# Tuning a minibinder against an antibiotic biosynthesis monooxygenase

Our target is an antibiotic biosynthesis monooxygenase from Pseudomonadota: MTRDASYYTILVEFDLKPGCRTAFMPLMLENARSSLSDEPGCLVFDVLSRADDEERVVLYEVYRDKSAFDAHLRAPHFLSFDAAIGDYVAAKRVIELSMESPPSAVTM

We start from this 65-residue minibinder: EFEYEFKDFRIIFLYDKDGNLYILVIDRNGYADIFEFDEEKAKKIFRKYLDEGYSYEEVIKAFRQ

The site spans a face of the target's β-sheet, including Leu11, Leu48, Val58 and Tyr60, and the stretch from Ile95 toward the C-terminus. The binder lays its own sheet against it, with backbone hydrogen bonds from its second strand to target Ser98 and from its fourth to target Ser49 and Ala51.

Every structure and binding effect here is inferred by computation, not observed. All replacements are in the binder, and each design is built on the best one so far, which we call the template.

## 1. Positions 15, 31 and 43

With tyrosine 15 to arginine, tyrosine 31 to lysine and lysine 43 to glutamate in place, predicted binding is about the same as for the template. Arg15 gains a salt bridge to target Glu100 but loses a hydrogen bond to Ser98. Lys31 gives up the tyrosine's contacts with target Ser49 and Glu54, and position 43 shifts from target Pro103 to Ala105. Gains and losses may cancel, and we keep the template.

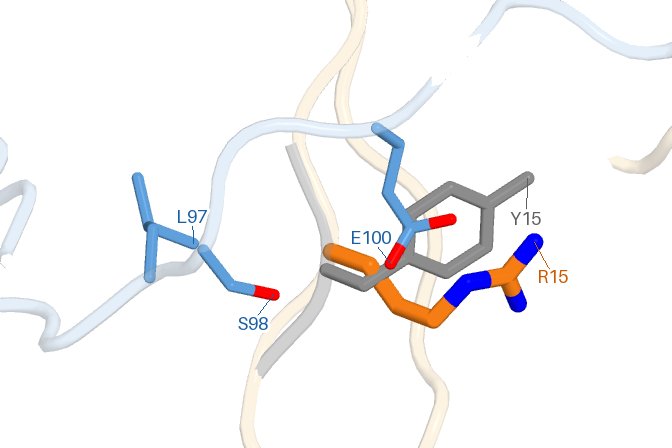
Tyrosine 15 to arginine beside target Leu97, Ser98 and Glu100, with the old side chain gray, the new one orange and target residues blue. Each close-up shows one of several predicted models, with close polar atoms joined by dashes; only those that persist from model to model count as bonds in the text.

## 2. Positions 3, 22 and 24

For glutamate 3 to methionine, tyrosine 22 to lysine and leucine 24 to glutamate, predicted affinity is lower than the template's. No reliable complex emerges. In the template, Glu3 only grazes the target, whereas Tyr22 rests on target Ile95 and Leu97, and Leu24 on Tyr60. Putting charges against that nonpolar surface is a plausible cause.

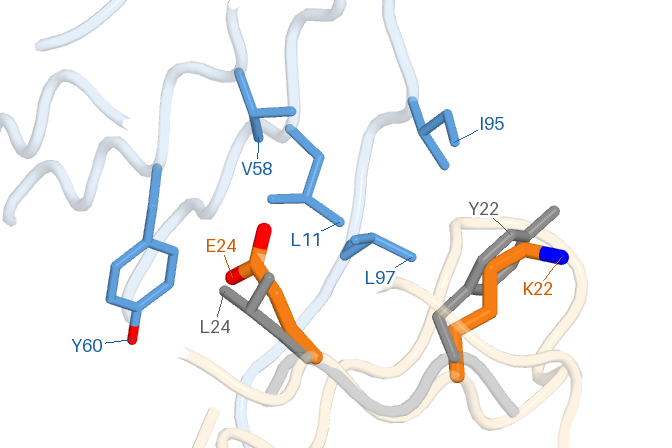
Leucine 24 to glutamate and tyrosine 22 to lysine, laid onto the template's pose near target Tyr60, Ile95 and Leu97.

## 3. Position 32

As a result of alanine 32 to valine, predicted affinity increases. On the fourth strand, valine keeps alanine's backbone bonds and its contact with target Leu48, and now also reaches target Arg50 and Val58. Binder Leu24 picks up target Leu11, though Tyr4 and Phe13 leave target Pro102. Valine favors strands and probably fills space that alanine leaves empty. This becomes our template.

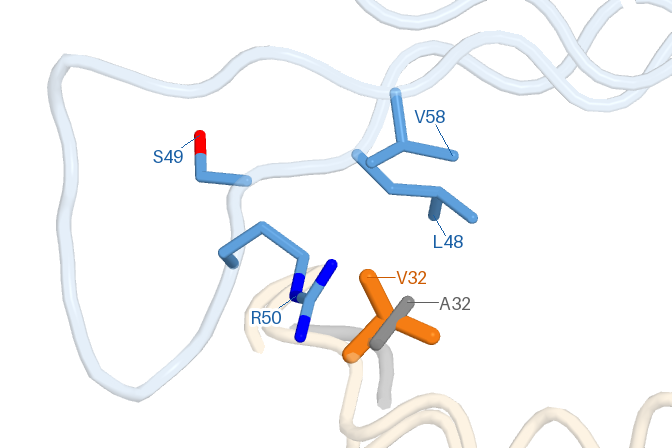
Alanine 32 to valine among target Leu48, Ser49, Arg50 and Val58.

## 4. Positions 14, 30 and 34

With leucine 14 to alanine, glycine 30 to leucine and isoleucine 34 to histidine, modelled binding is far weaker than the template's. The binder's placement becomes uncertain. Template Leu14 lies against target Tyr60, Leu97 and Met99, Gly30 pairs with target Ser49, and Ile34 meets target Arg50 and Val58. Lost hydrophobic packing could be responsible, as could crowding at position 30.

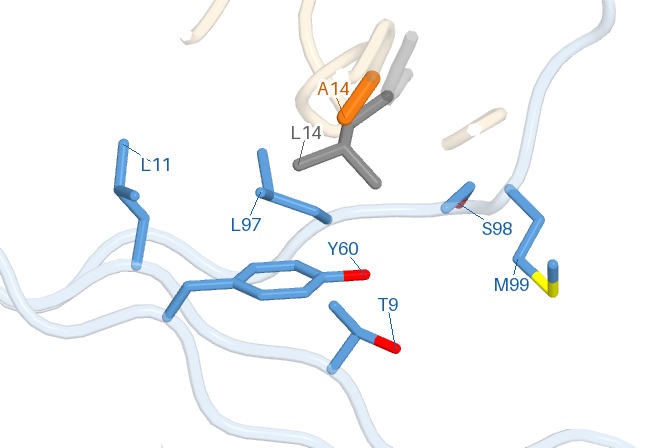
Leucine 14 to alanine near target Tyr60, Leu97 and Met99.

## 5. Position 34

The design with isoleucine 34 to glutamate has lower predicted affinity than the template. Glutamate forms a salt bridge with target Arg50, but it abandons Val58 and sits near the like charge of target Glu13. Binder Tyr22 also loses target Ile95. The new ion pair apparently cannot pay for the repulsion and lost packing.

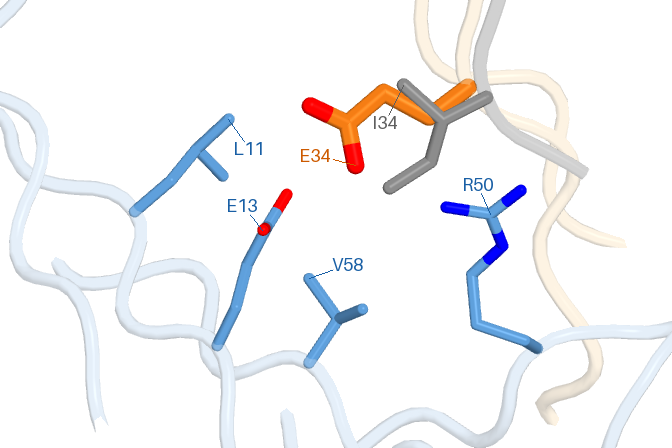
Isoleucine 34 to glutamate near target Glu13, Arg50 and Val58.

## 6. Position 24

Changing leucine 24 to tyrosine sharply decreases predicted affinity. Leucine, on the third strand, nestles against target Leu11 and Tyr60, while the tyrosine design finds no dependable orientation. A rigid ring with a polar tip may fit poorly in that nonpolar space.

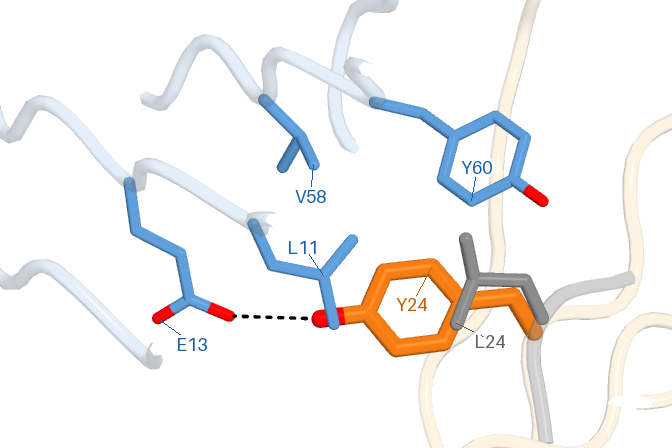
Leucine 24 to tyrosine near target Leu11, Glu13, Val58 and Tyr60.

## 7. Positions 12, 30 and 56

With isoleucine 12 to valine, glycine 30 to isoleucine and tyrosine 56 to methionine, expected binding is much weaker than the template's. We get no trustworthy complex. Valine shortens a side chain that touches target Tyr60, and isoleucine adds bulk where the backbone meets target Ser49. Tyr56 has no lasting target contact but could matter to the fold. We cannot separate these effects.

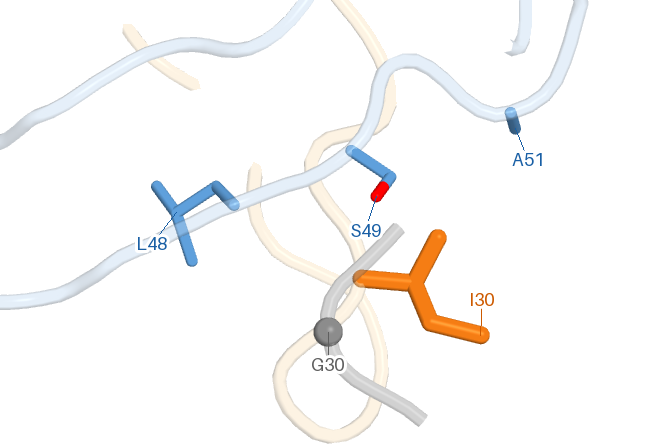
Glycine 30 to isoleucine beside target Leu48, Ser49 and Ala51.

## 8. Positions 12, 16 and 34

For isoleucine 12 to leucine, aspartate 16 to arginine and isoleucine 34 to valine, computed affinity is far below the template's. The docking is unresolved. Two replacements subtly reshape side chains facing target Tyr60, Arg50 and Val58, and the other reverses a charge that only brushes target Glu96 and Leu97. The template's contacts do not explain so large a drop.

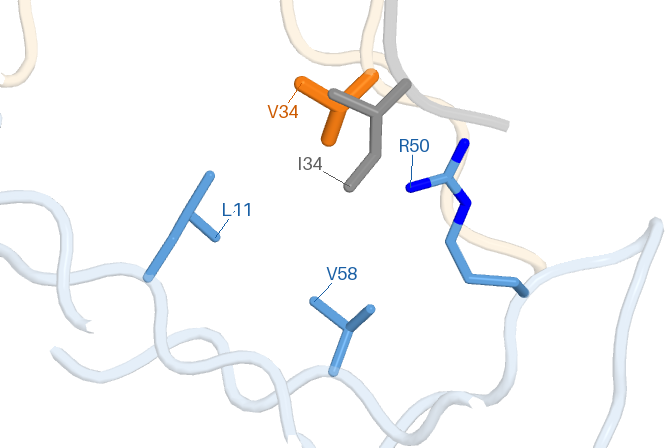
Isoleucine 34 to valine, laid onto the template's pose near target Leu11, Arg50 and Val58.

## 9. Positions 15, 16 and 32

As a result of tyrosine 15 to alanine, aspartate 16 to glutamate and valine 32 to proline, predicted affinity falls steeply. No convincing arrangement appears. Proline lacks an amide hydrogen, so it likely disrupts the pairing Val32 makes with target Ser49 and Ala51. Alanine also removes the ring resting on target Glu100, so the blame may be shared.

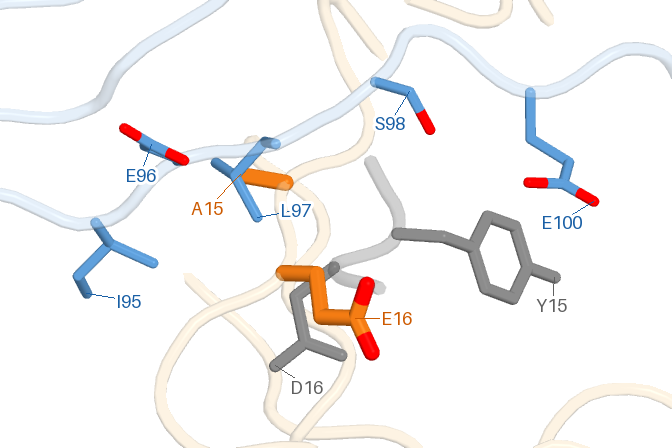
Tyrosine 15 to alanine and aspartate 16 to glutamate, laid onto the template's pose near target Glu96, Leu97, Ser98 and Glu100.

## 10. Position 31

With tyrosine 31 to leucine in place, predicted binding roughly matches the template's. Leucine still touches target Ser49 and Ala51 but loses Glu54, hydrogen bond included. That bond seems to contribute little, perhaps because water can substitute. The template stays.

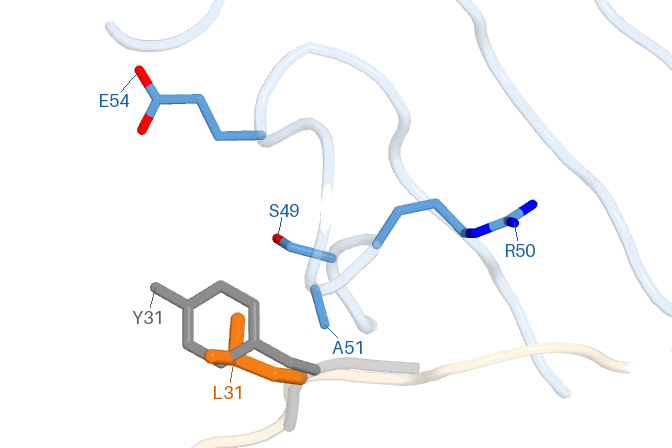
Tyrosine 31 to leucine near target Ser49, Ala51 and Glu54.

## 11. Position 31

The design with tyrosine 31 to asparagine has similar predicted affinity to the template. Of the tyrosine's partners, this small polar side chain retains only target Ala51. The fourth strand's grip may depend more on its backbone than on this side chain. We keep tyrosine.

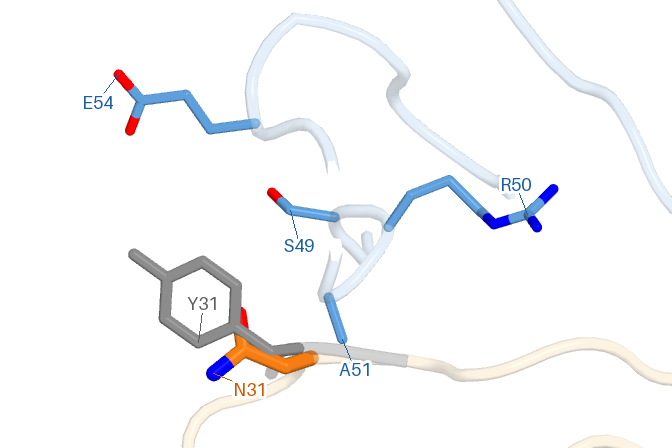
Tyrosine 31 to asparagine near target Ser49, Ala51 and Glu54.

## 12. Positions 14, 15 and 16

Following leucine 14 to tryptophan, tyrosine 15 to arginine and aspartate 16 to serine, modelled affinity decreases greatly. The binder cannot be placed with confidence. Arg15 is compatible with binding in design 1, which points toward the other replacements. Tryptophan may be too large for leucine's place against target Tyr60, Leu97 and Met99.

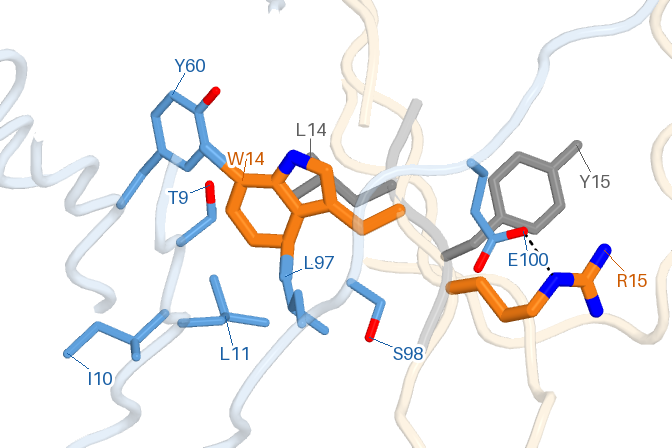
Leucine 14 to tryptophan and tyrosine 15 to arginine near target Tyr60, Leu97, Ser98 and Glu100.

## 13. Position 24

With leucine 24 to phenylalanine, predicted binding is weaker than the template's. The ring keeps target Leu11 but loses Tyr60. Being hydrophobic is apparently not enough here, and shape matters too. The milder loss than with tyrosine suggests that the hydroxyl carries its own penalty.

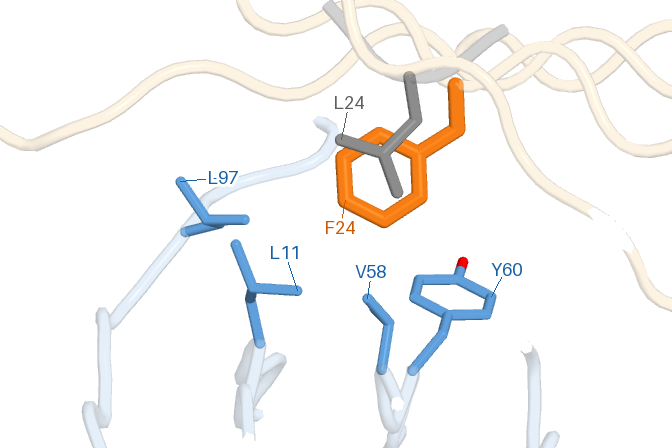
Leucine 24 to phenylalanine near target Leu11, Val58 and Tyr60.

## 14. Position 31

For tyrosine 31 to glutamine, expected affinity is close to the template's. Like asparagine, glutamine keeps target Ala51 and lets go of Ser49 and Glu54, again suggesting that those side-chain contacts are dispensable. The template is unchanged.

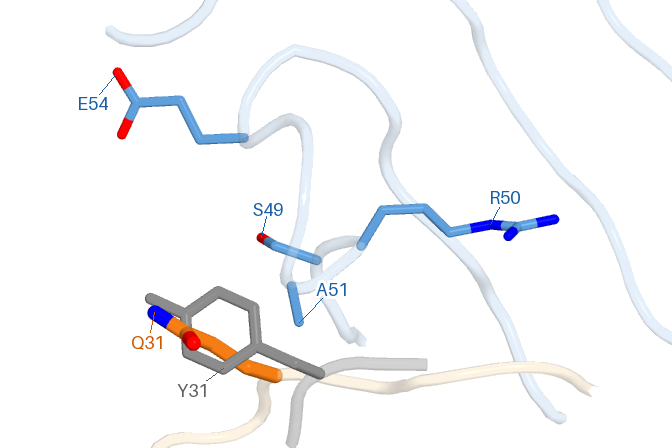
Tyrosine 31 to glutamine near target Ser49, Ala51 and Glu54.

## 15. Position 24

As a result of leucine 24 to glutamine, predicted affinity drops sharply. No well-defined complex results. Glutamine is near leucine in size, so the likely problem is burying a polar amide against target Leu11 and Tyr60.

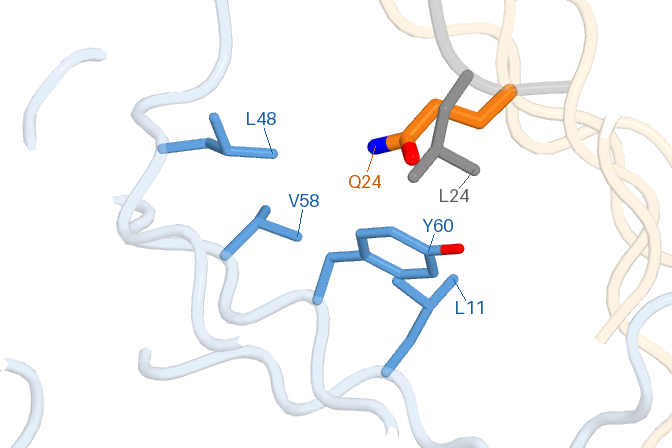
Leucine 24 to glutamine, laid onto the template's pose near target Leu11 and Tyr60.

## 16. Positions 2, 15 and 21

With phenylalanine 2 to asparagine, tyrosine 15 to arginine and leucine 21 to isoleucine, predicted binding is stronger than the template's. Position 2 leaves target Ser101 and Pro102 to hydrogen-bond with Tyr60 and touch Met99. Target Glu100 gains a salt bridge from Arg15, packing from Ile21, and both packing and a backbone bond from binder Phe13. Binder Leu14 loses target Met99, and Leu24 loses target Leu11.

The tighter network around Glu100 may explain the gain, but no single replacement can claim it. We carry all three forward.

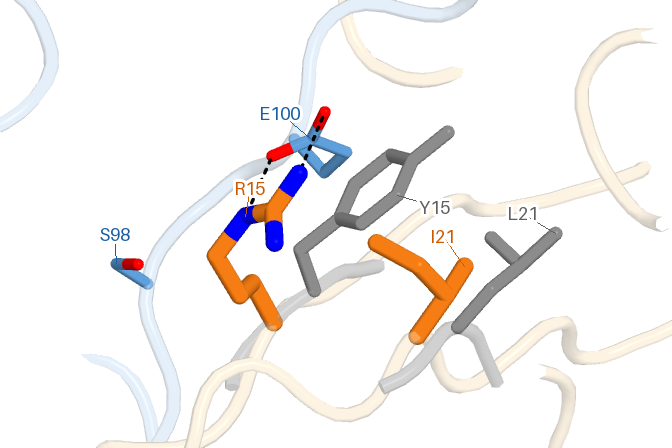
Tyrosine 15 to arginine and leucine 21 to isoleucine beside target Ser98 and Glu100.

## 17. Positions 30, 43 and 51

The design with glycine 30 to asparagine, lysine 43 to tyrosine and aspartate 51 to proline has higher predicted affinity than the template. Asn30 preserves the backbone bond to target Ser49 and adds contact with Leu48, so this position can take a side chain. From the first helix, Tyr43 keeps target Pro103 while adding packing and a hydrogen bond to Glu100. Pro51, previously out of steady contact, just skims target Ala105, and binder Glu1 gains a backbone hydrogen bond to target Ser101. The three replacements enter the template together, their separate shares unknown.

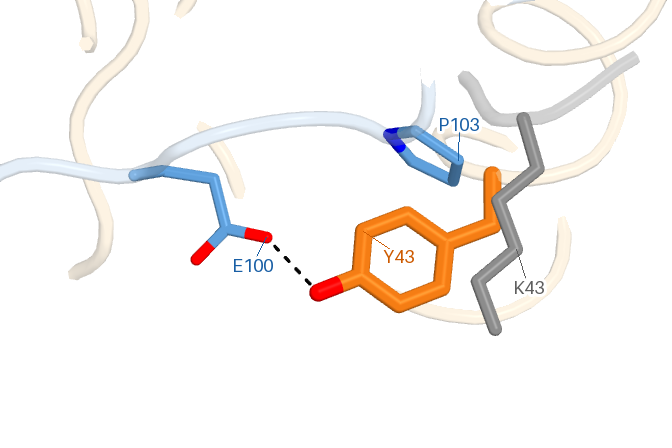
Lysine 43 to tyrosine beside target Glu100 and Pro103.

## 18. Position 31

Changing tyrosine 31 to methionine decreases computed affinity. Methionine keeps target Ser49 and Ala51 and loses Glu54, just as leucine does without penalty on the earlier template, so local contacts do not explain this. Farther away, binder Tyr43 loses its packing on target Glu100 and Phe46 leaves target Pro103, which may contribute.

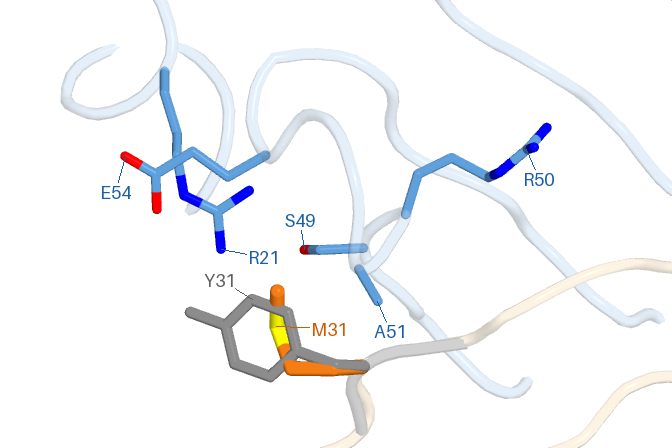
Tyrosine 31 to methionine near target Ser49, Ala51 and Glu54.

## 19. Positions 1, 9 and 39

With glutamate 1 to serine, phenylalanine 9 to alanine and glutamate 39 to arginine, predicted binding is weaker than the template's. Ser1 keeps the backbone bond to target Ser101, and position 9 remains off the interface. Arg39 forms a salt bridge with target Glu100, but binder Arg15 loses its packing there and a hydrogen bond to Ser98. Binder Phe46 also loses target Pro103, while Leu24 regains target Tyr60. The arginines may compete, or removing Phe9 may loosen the fold.

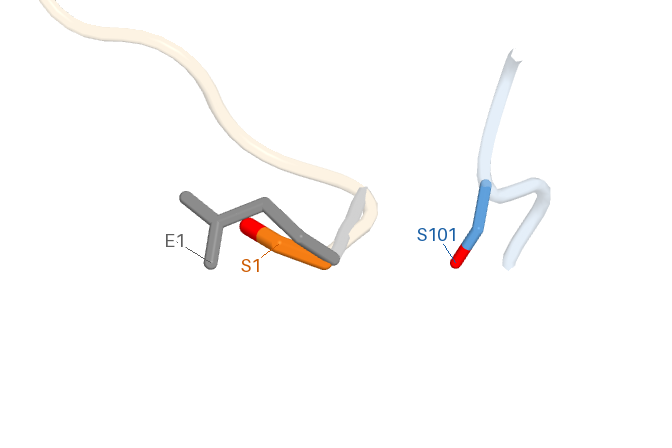
Glutamate 1 to serine beside target Ser101.

## What the target wants

The best overall is design 17: ENEYEFKDFRIIFLRDKDGNIYILVIDRNNYVDIFEFDEEKAYKIFRKYLPEGYSYEEVIKAFRQ

It carries Asn2, Arg15, Ile21, Asn30, Val32, Tyr43 and Pro51. Its interface is modelled with confidence, and its predicted binding is far stronger than the starting design's.

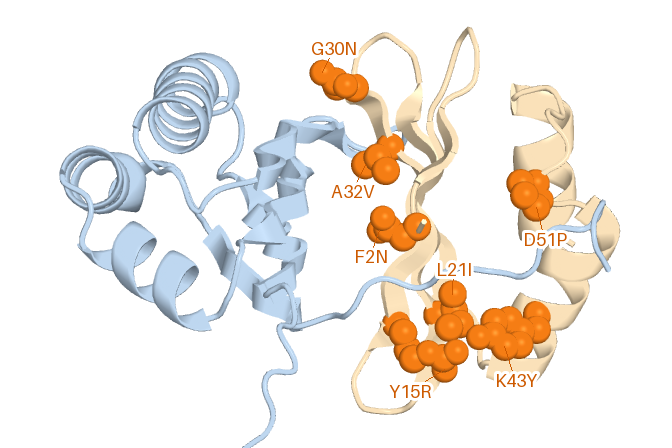
The final complex, with the target pale blue, the binder pale orange and side chains that differ from the start as orange spheres.

The predictions favor backbone pairing at both sides of the site: binder positions 30 and 32 with target Ser49 and Ala51, and positions 13 and 15 with target Glu100 and Ser98. Between them, they favor well-fitted hydrophobic side chains. Valine at 32 is the one gain traced to a single replacement, and leucine at 24 and isoleucine at 34 outperform their tested alternatives. Ile12, Leu14 and Tyr22 complete this surface, though they are only ever replaced in groups.

At the rim, the predictions favor surrounding target Glu100 with Arg15, Ile21 and Tyr43, alongside asparagines at binder positions 2 and 30, all supported only in combination. Position 31 tolerates several side chains, but none improves on tyrosine, and methionine fares worse.

They argue against polar or aromatic residues at 24, a negative charge at 34 and, less directly, proline at 32 or bulky hydrophobic residues at 30. On this target, an extra salt bridge does not appear to be worth the loss of good packing.